# Editing a nanobody against a Halomonas monooxygenase

The target is a putative quinol monooxygenase from Halomonas, or possibly one domain of it. The site combines a helical surface with neighbouring strands, and mixes hydrophobic side chains with polar and charged ones.

Target sequence: MIYVVATSIAKEGFQDLYRESLISLVTPTRKEKGCLLYDLHQDKENASHFIFYEIWDNQSSLDKHSISEHLLAHQERTKEWLVSNDIYILDRIA

Starting nanobody: QVQLVESGGGLVQAEGSLRLSCLVSGDFFSISSLGWYRQAPGKQREFVARITSIGDTNYADSVRGRFTISKDNSKKTLYLQMGSLQPEDTAVYYCRLREYLEYWGQGTQVTVSS

Predicted starting complex, target first:
Amino acid sequence: MIYVVATSIAKEGFQDLYRESLISLVTPTRKEKGCLLYDLHQDKENASHFIFYEIWDNQSSLDKHSISEHLLAHQERTKEWLVSNDIYILDRIA
Amino acid sequence: QVQLVESGGGLVQAEGSLRLSCLVSGDFFSISSLGWYRQAPGKQREFVARITSIGDTNYADSVRGRFTISKDNSKKTLYLQMGSLQPEDTAVYYCRLREYLEYWGQGTQVTVSS
Repeated sequence: MIYVVATSIAKEGFQDLYRESLISLVTPTRKEKGCLLYDLHQDKENASHFIFYEIWDNQSSLDKHSISEHLLAHQERTKEWLVSNDIYILDRIA
Repeated sequence: QVQLVESGGGLVQAEGSLRLSCLVSGDFFSISSLGWYRQAPGKQREFVARITSIGDTNYADSVRGRFTISKDNSKKTLYLQMGSLQPEDTAVYYCRLREYLEYWGQGTQVTVSS
């Protein structure tokens, strides 16, 4: 099992556009083989701050997600809208 | 799409200093986590240092206080300033950009003589 936390911060003025683009990832990503969890969150105290919680069954499934049409299109659409996009690949230890 | 090229390695005396550079071409540099890893002969690649997109840094215990990671977003360049070098620091040093995929450079050799 592969555990991912993906964080991002939108540039000022791009929060709503970026949120819509992130939401558009949810249904197609959840349909990918090996996607066990794909949940989008917005920080209650910073509306430009978003976090995905993700669980993938193995590394191959995550690798396929990384080159999926919906993710690549999202990245191209949003590449100038971001302050940060930090992705953490994690072991669950408790 | 993303290419990383390390430079600045070489032979240096113990207690000496080196500065490594990693030039990144393509997307993601300013918004992604970047890091340095190293691999000595016969050993697994190990974490050295990381800098997040917002500038937070983390270091392996073995290099804390001696190495400094930094970046220049305008030049798309990641740096590792290495001070107080010891023979145990001898390794090939790799830069890495973390996206869902990991992007790695080809490495630069650092050799520390006693």

All structures and binding outcomes here are computed rather than measured. Residues are numbered sequentially along each chain, not by an antibody scheme.

At the start, the binder's CDR1 and CDR2 loops meet the target's strand from V83 to D86, while CDR3 reaches toward target S66, L71 and Q75. Each variant is built on, and compared with, the best design so far, called the template.

1. The edit is L101Q, in CDR3, and the predicted verdict is stabilizing for binding. Leucine only packs against target S66. Glutamine keeps that contact and adds hydrogen bonds to the S66 backbone and target Q75, which loses its bond to binder E99. An amide seems to suit these polar neighbours, and the variant becomes the template.

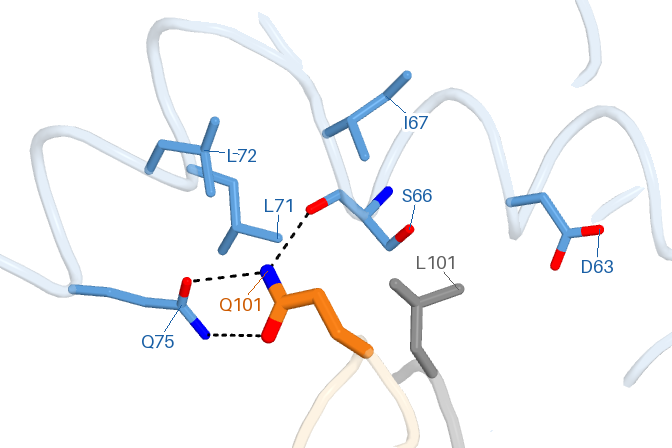
L101Q near target S66 and Q75, with the old side chain gray, the new one orange and target residues blue. Throughout, dashed lines are the polar contacts of just the one model drawn; the text follows the consensus of the predictions, so the two can differ.

2. With S33F and Y100E in place, the binder is predicted to fall far short of the template. In CDR1, S33 makes a backbone hydrogen bond to target D86. In CDR3, Y100 hydrogen-bonds to target E54 and packs against it and L62, H65, S66, L71 and I87. The variant has no reliable pose. Added bulk at 33 or an acid near target E54 could each be responsible.

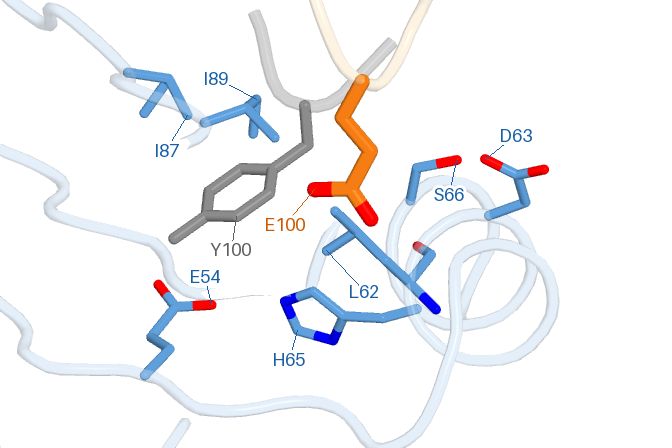
Y100E laid onto the template's pose, near target E54, L62 and I87.

3. Predicted affinity following I54L and D56S, both in CDR2, turns out higher. Isoleucine only grazes target S84 and D86, whereas leucine settles against S84. Neither residue at binder position 56 makes a steady contact. Leucine's shape may fit better, though removing a charge could also help. Both edits carry forward.

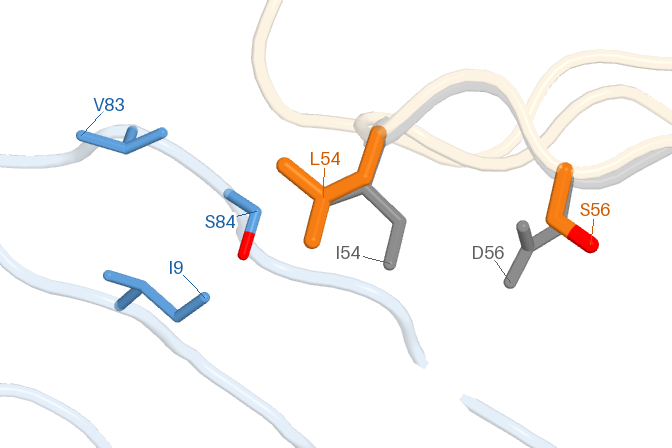
I54L and D56S, with target I9, V83 and S84.

4. The binder with Y100S is expected to bind far less tightly than the template. Serine keeps a hydroxyl but gives up the ring that lies among target L62, L71 and I87, and no dependable pose emerges. This lone edit suggests that the large side chain anchors CDR3.

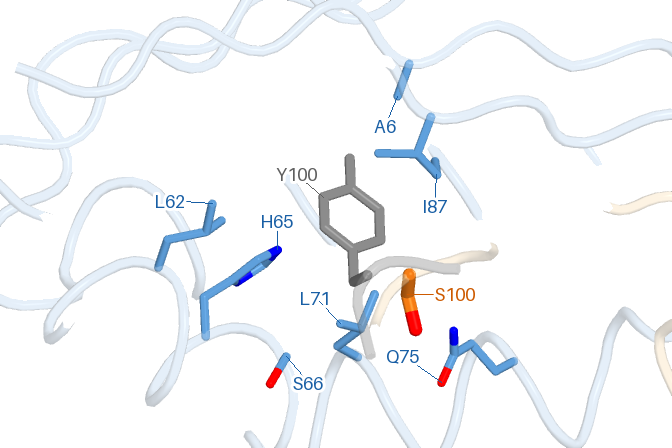
Y100S laid onto the template's pose, near target L62, L71 and I87.

5. For T52D, in CDR2, the computed verdict is destabilizing. Threonine only brushes target D86 and Y88. Aspartate puts a negative charge close to D86, and repulsion is the likely cost.

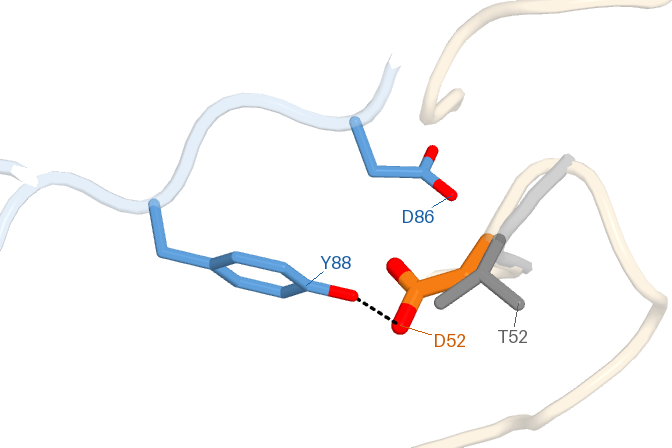
T52D beside target D86 and Y88.

6. Carrying D27G and T52S, the binder underperforms the template by a wide margin in the prediction. In the template's CDR1, D27 packs against target K79 and forms a salt bridge with it, despite the nearby acids E76 and E80. Glycine has no steady contact, and serine at binder position 52 just grazes target D86. The lost bridge is a plausible cause, but the edits are not separated.

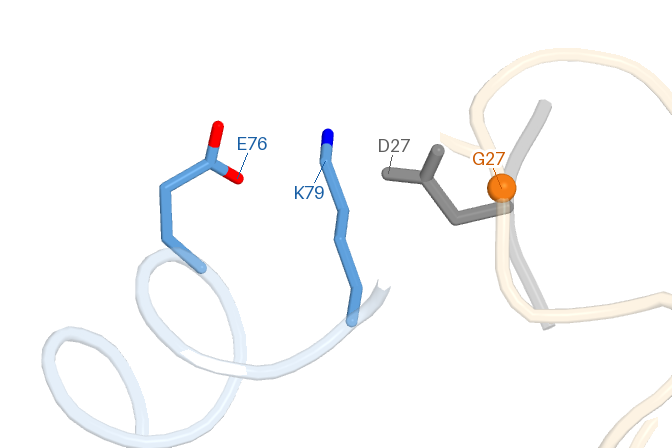
D27G beside target E76 and K79.

7. Modelled affinity after Q101M is lower. Methionine still packs on target S66 but loses both of glutamine's hydrogen bonds. Binder E99 picks up target Q75, while binder D27 loses its bridge to K79. As with the original leucine, packing alone appears to be worth less here than packing plus polar bonds.

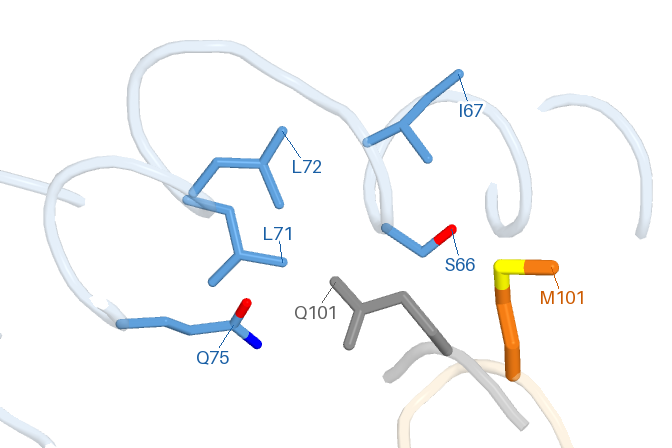
Q101M near target S66, L71 and Q75.

8. With S32N, in CDR1, the binder is expected to hold the target much more weakly. Serine has only slight contact with target N85 and D86, and asparagine adds a hydrogen bond to the N85 backbone. However, binder Q101 loses its bond to target S66, and binder D27 stops packing on K79. The larger residue may shift the whole binder, though the contacts do not clearly explain so large a drop.

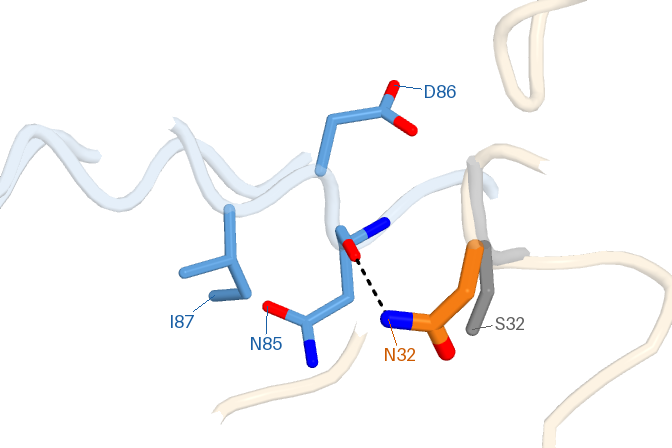
S32N near target N85, D86 and I87.

9. The edits are S53L and R98S, and the predicted effect is strongly destabilizing. In CDR2, S53 packs on target S84 and hydrogen-bonds to D86 through both backbone and side chain. In CDR3, R98 packs on target I87. The pair removes a hydroxyl and a long packing side chain, and leaves no trustworthy pose. Either loss could matter.

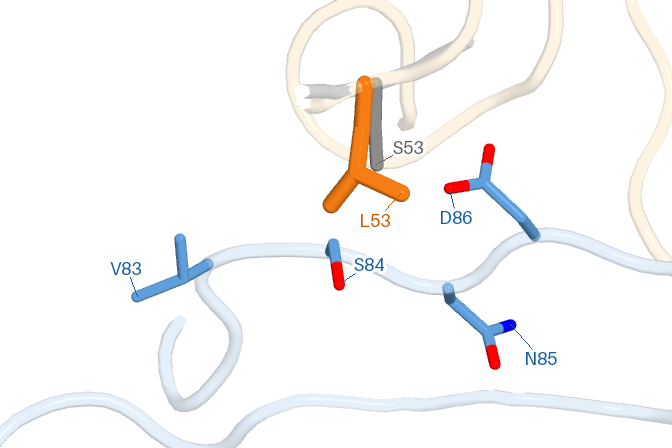
S53L laid onto the template's pose, beside target V83 through D86.

10. With E99K in CDR3, the binder is predicted to do far worse than the template. There the glutamate hydrogen-bonds to target N85. With lysine, no convincing pose is found. A long, positive side chain may fit poorly next to the binder's own R98, but there are no new contacts to test that idea.

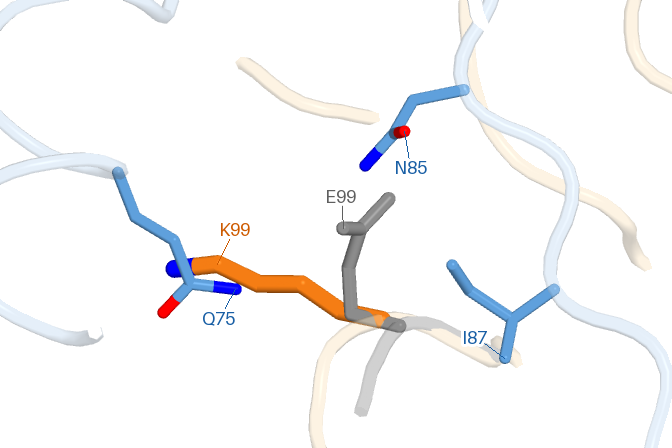
E99K laid onto the template's pose, near target Q75, N85 and I87.

11. Computed affinity following I31M and Y100F comes out lower. In CDR1, I31 packs along target L82 to N85 and makes a backbone-to-backbone hydrogen bond with N85. Methionine keeps all of this except the V83 contact. Phenylalanine cannot bond to target E54, and packs on L71, H74, Q75 and I87. The ring seems sufficient to keep a pose, but the decline cannot be assigned to either edit.

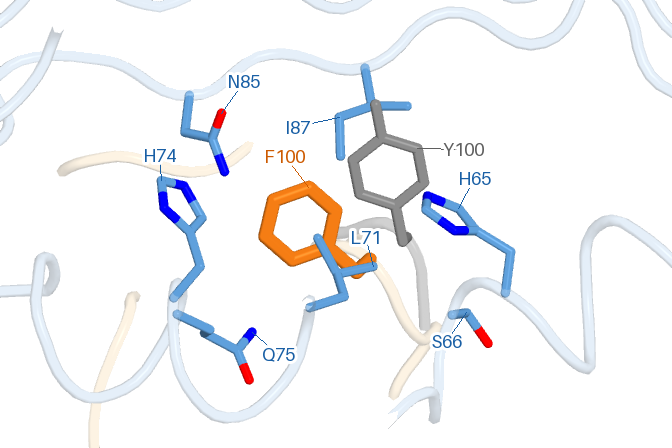
Y100F among target L71, H74, Q75 and I87.

12. The binder with I31Y and Q101G is expected to bind less tightly than the template. Tyrosine preserves the backbone bond to target N85 and reaches K79, but misses V83. Glycine gives up both of glutamine's hydrogen bonds and hardly meets target S66. That loss echoes Q101M, though tyrosine may share the blame.

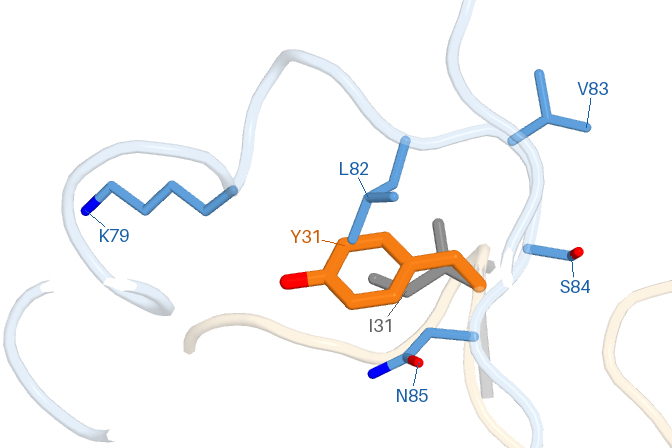
I31Y beside target K79 and L82 through N85.

13. For S53E, the predicted verdict is heavily destabilizing. Glutamate packs on and hydrogen-bonds to target S84, but trades serine's bonds to D86 for a nearby like charge. Binder L54 slips off target S84, and a new salt bridge from binder R98 to D86 does not make up for it. As with T52D, an acid facing D86 looks costly.

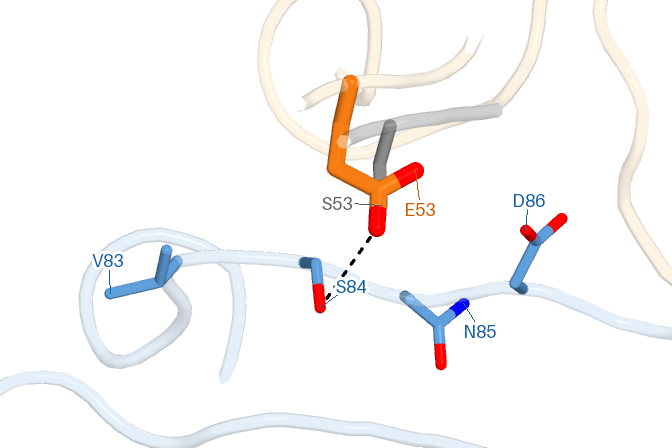
S53E beside target S84 and D86.

14. With E99S in place, the binder is predicted to outperform the template. Glutamate's hydrogen bond to target N85 gives way to one from serine to Q75. Binder Y100 gains packing on Q75 and leaves target E54 and H65, so its bond to E54 appears dispensable. A small, neutral residue may let CDR3 settle better than either glutamate or lysine does. This variant becomes the template.

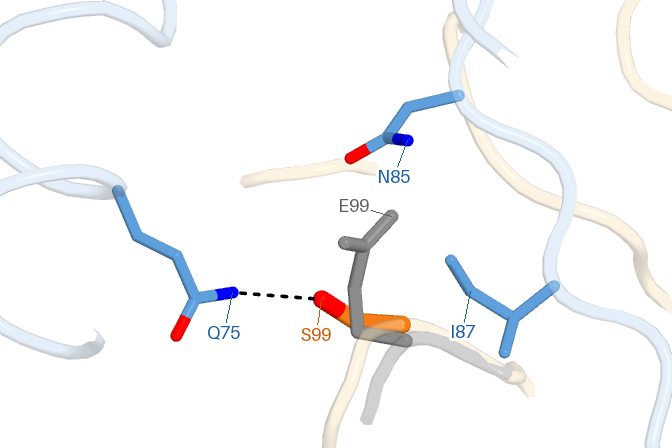
E99S near target Q75, N85 and I87.

15. Predicted affinity after Y100T is far lower. Tyrosine now packs on target L71, Q75, N85 and I87. Threonine keeps the first two and hydrogen-bonds to Q75, but no longer reaches N85 or I87. Binder Q101 also loses both its hydrogen bonds. As with serine, a small alcohol seems a poor substitute for the ring.

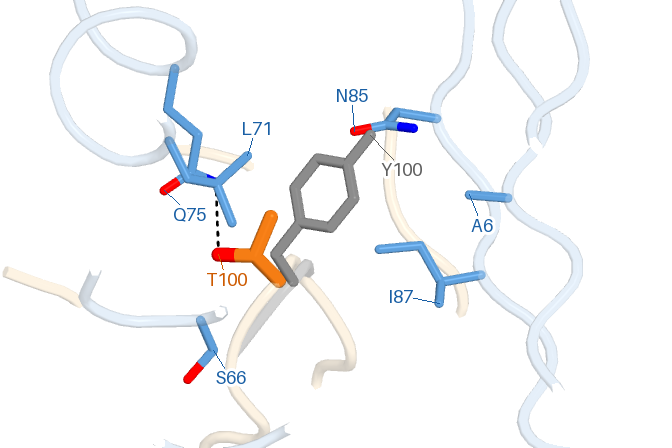
Y100T among target L71, Q75, N85 and I87.

16. The binder with S33T and L54Y is expected to bind more weakly than the template. Threonine keeps the backbone bond to target D86 and adds another hydrogen bond to it. Tyrosine exchanges leucine's packing on target S84 for a bond to Y88, and binder S53 loses a bond to S84. The weakened hold on S84 may outweigh the gains, although neither edit is tested alone.

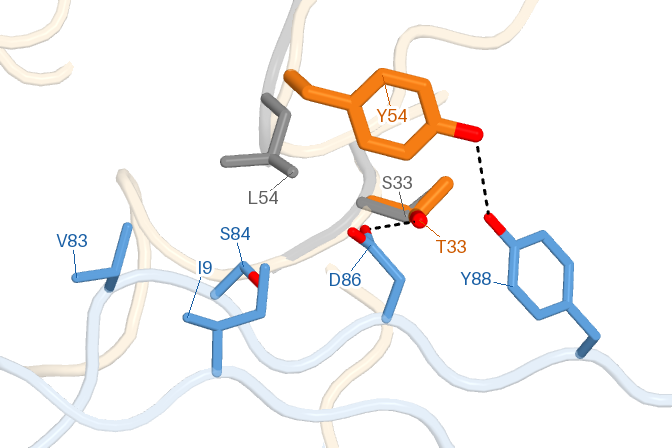
L54Y and S33T near target S84, D86 and Y88.

The best design overall is variant 14, carrying I54L, D56S, E99S and L101Q. It is predicted to bind far better than the starting nanobody, and its modelled interface is confident.

Final sequence: QVQLVESGGGLVQAEGSLRLSCLVSGDFFSISSLGWYRQAPGKQREFVARITSLGSTNYADSVRGRFTISKDNSKKTLYLQMGSLQPEDTAVYYCRLRSYQEYWGQGTQVTVSS

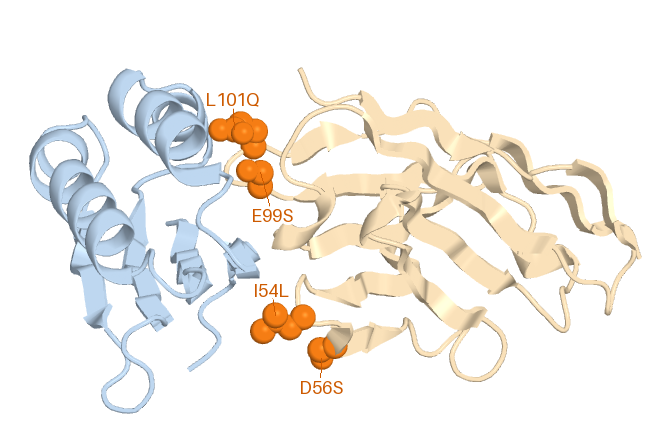
The final complex, with the target pale blue, the binder pale orange and the changed side chains as orange spheres.

The predictions favor a binder that holds both the target's strand and its helical surface. Along the strand, binder I31 packs from L82 to N85 and pairs with the N85 backbone, while binder S33 and S53 hydrogen-bond to D86. Small, neutral residues look best at binder positions 32 and 53. Leucine at 54 covers target S84, and binder R98 packs on I87 and I89.

On the helical side, the predictions favor an aromatic ring at binder position 100, spanning target L71 and I87. It is flanked by neutral hydrogen-bonding residues: serine at 99 for target Q75, and glutamine at 101 for Q75 and the S66 backbone. Binder F28 also packs on Q75, and D27 pairs with target K79, though the value of neither is isolated.

The predictions disfavor acids at binder positions 52 and 53 facing target D86, lysine at 99, small residues at 100 and nonpolar ones at 101. They also caution against judging an edit by one new hydrogen bond, since several variants gain one and still fare worse.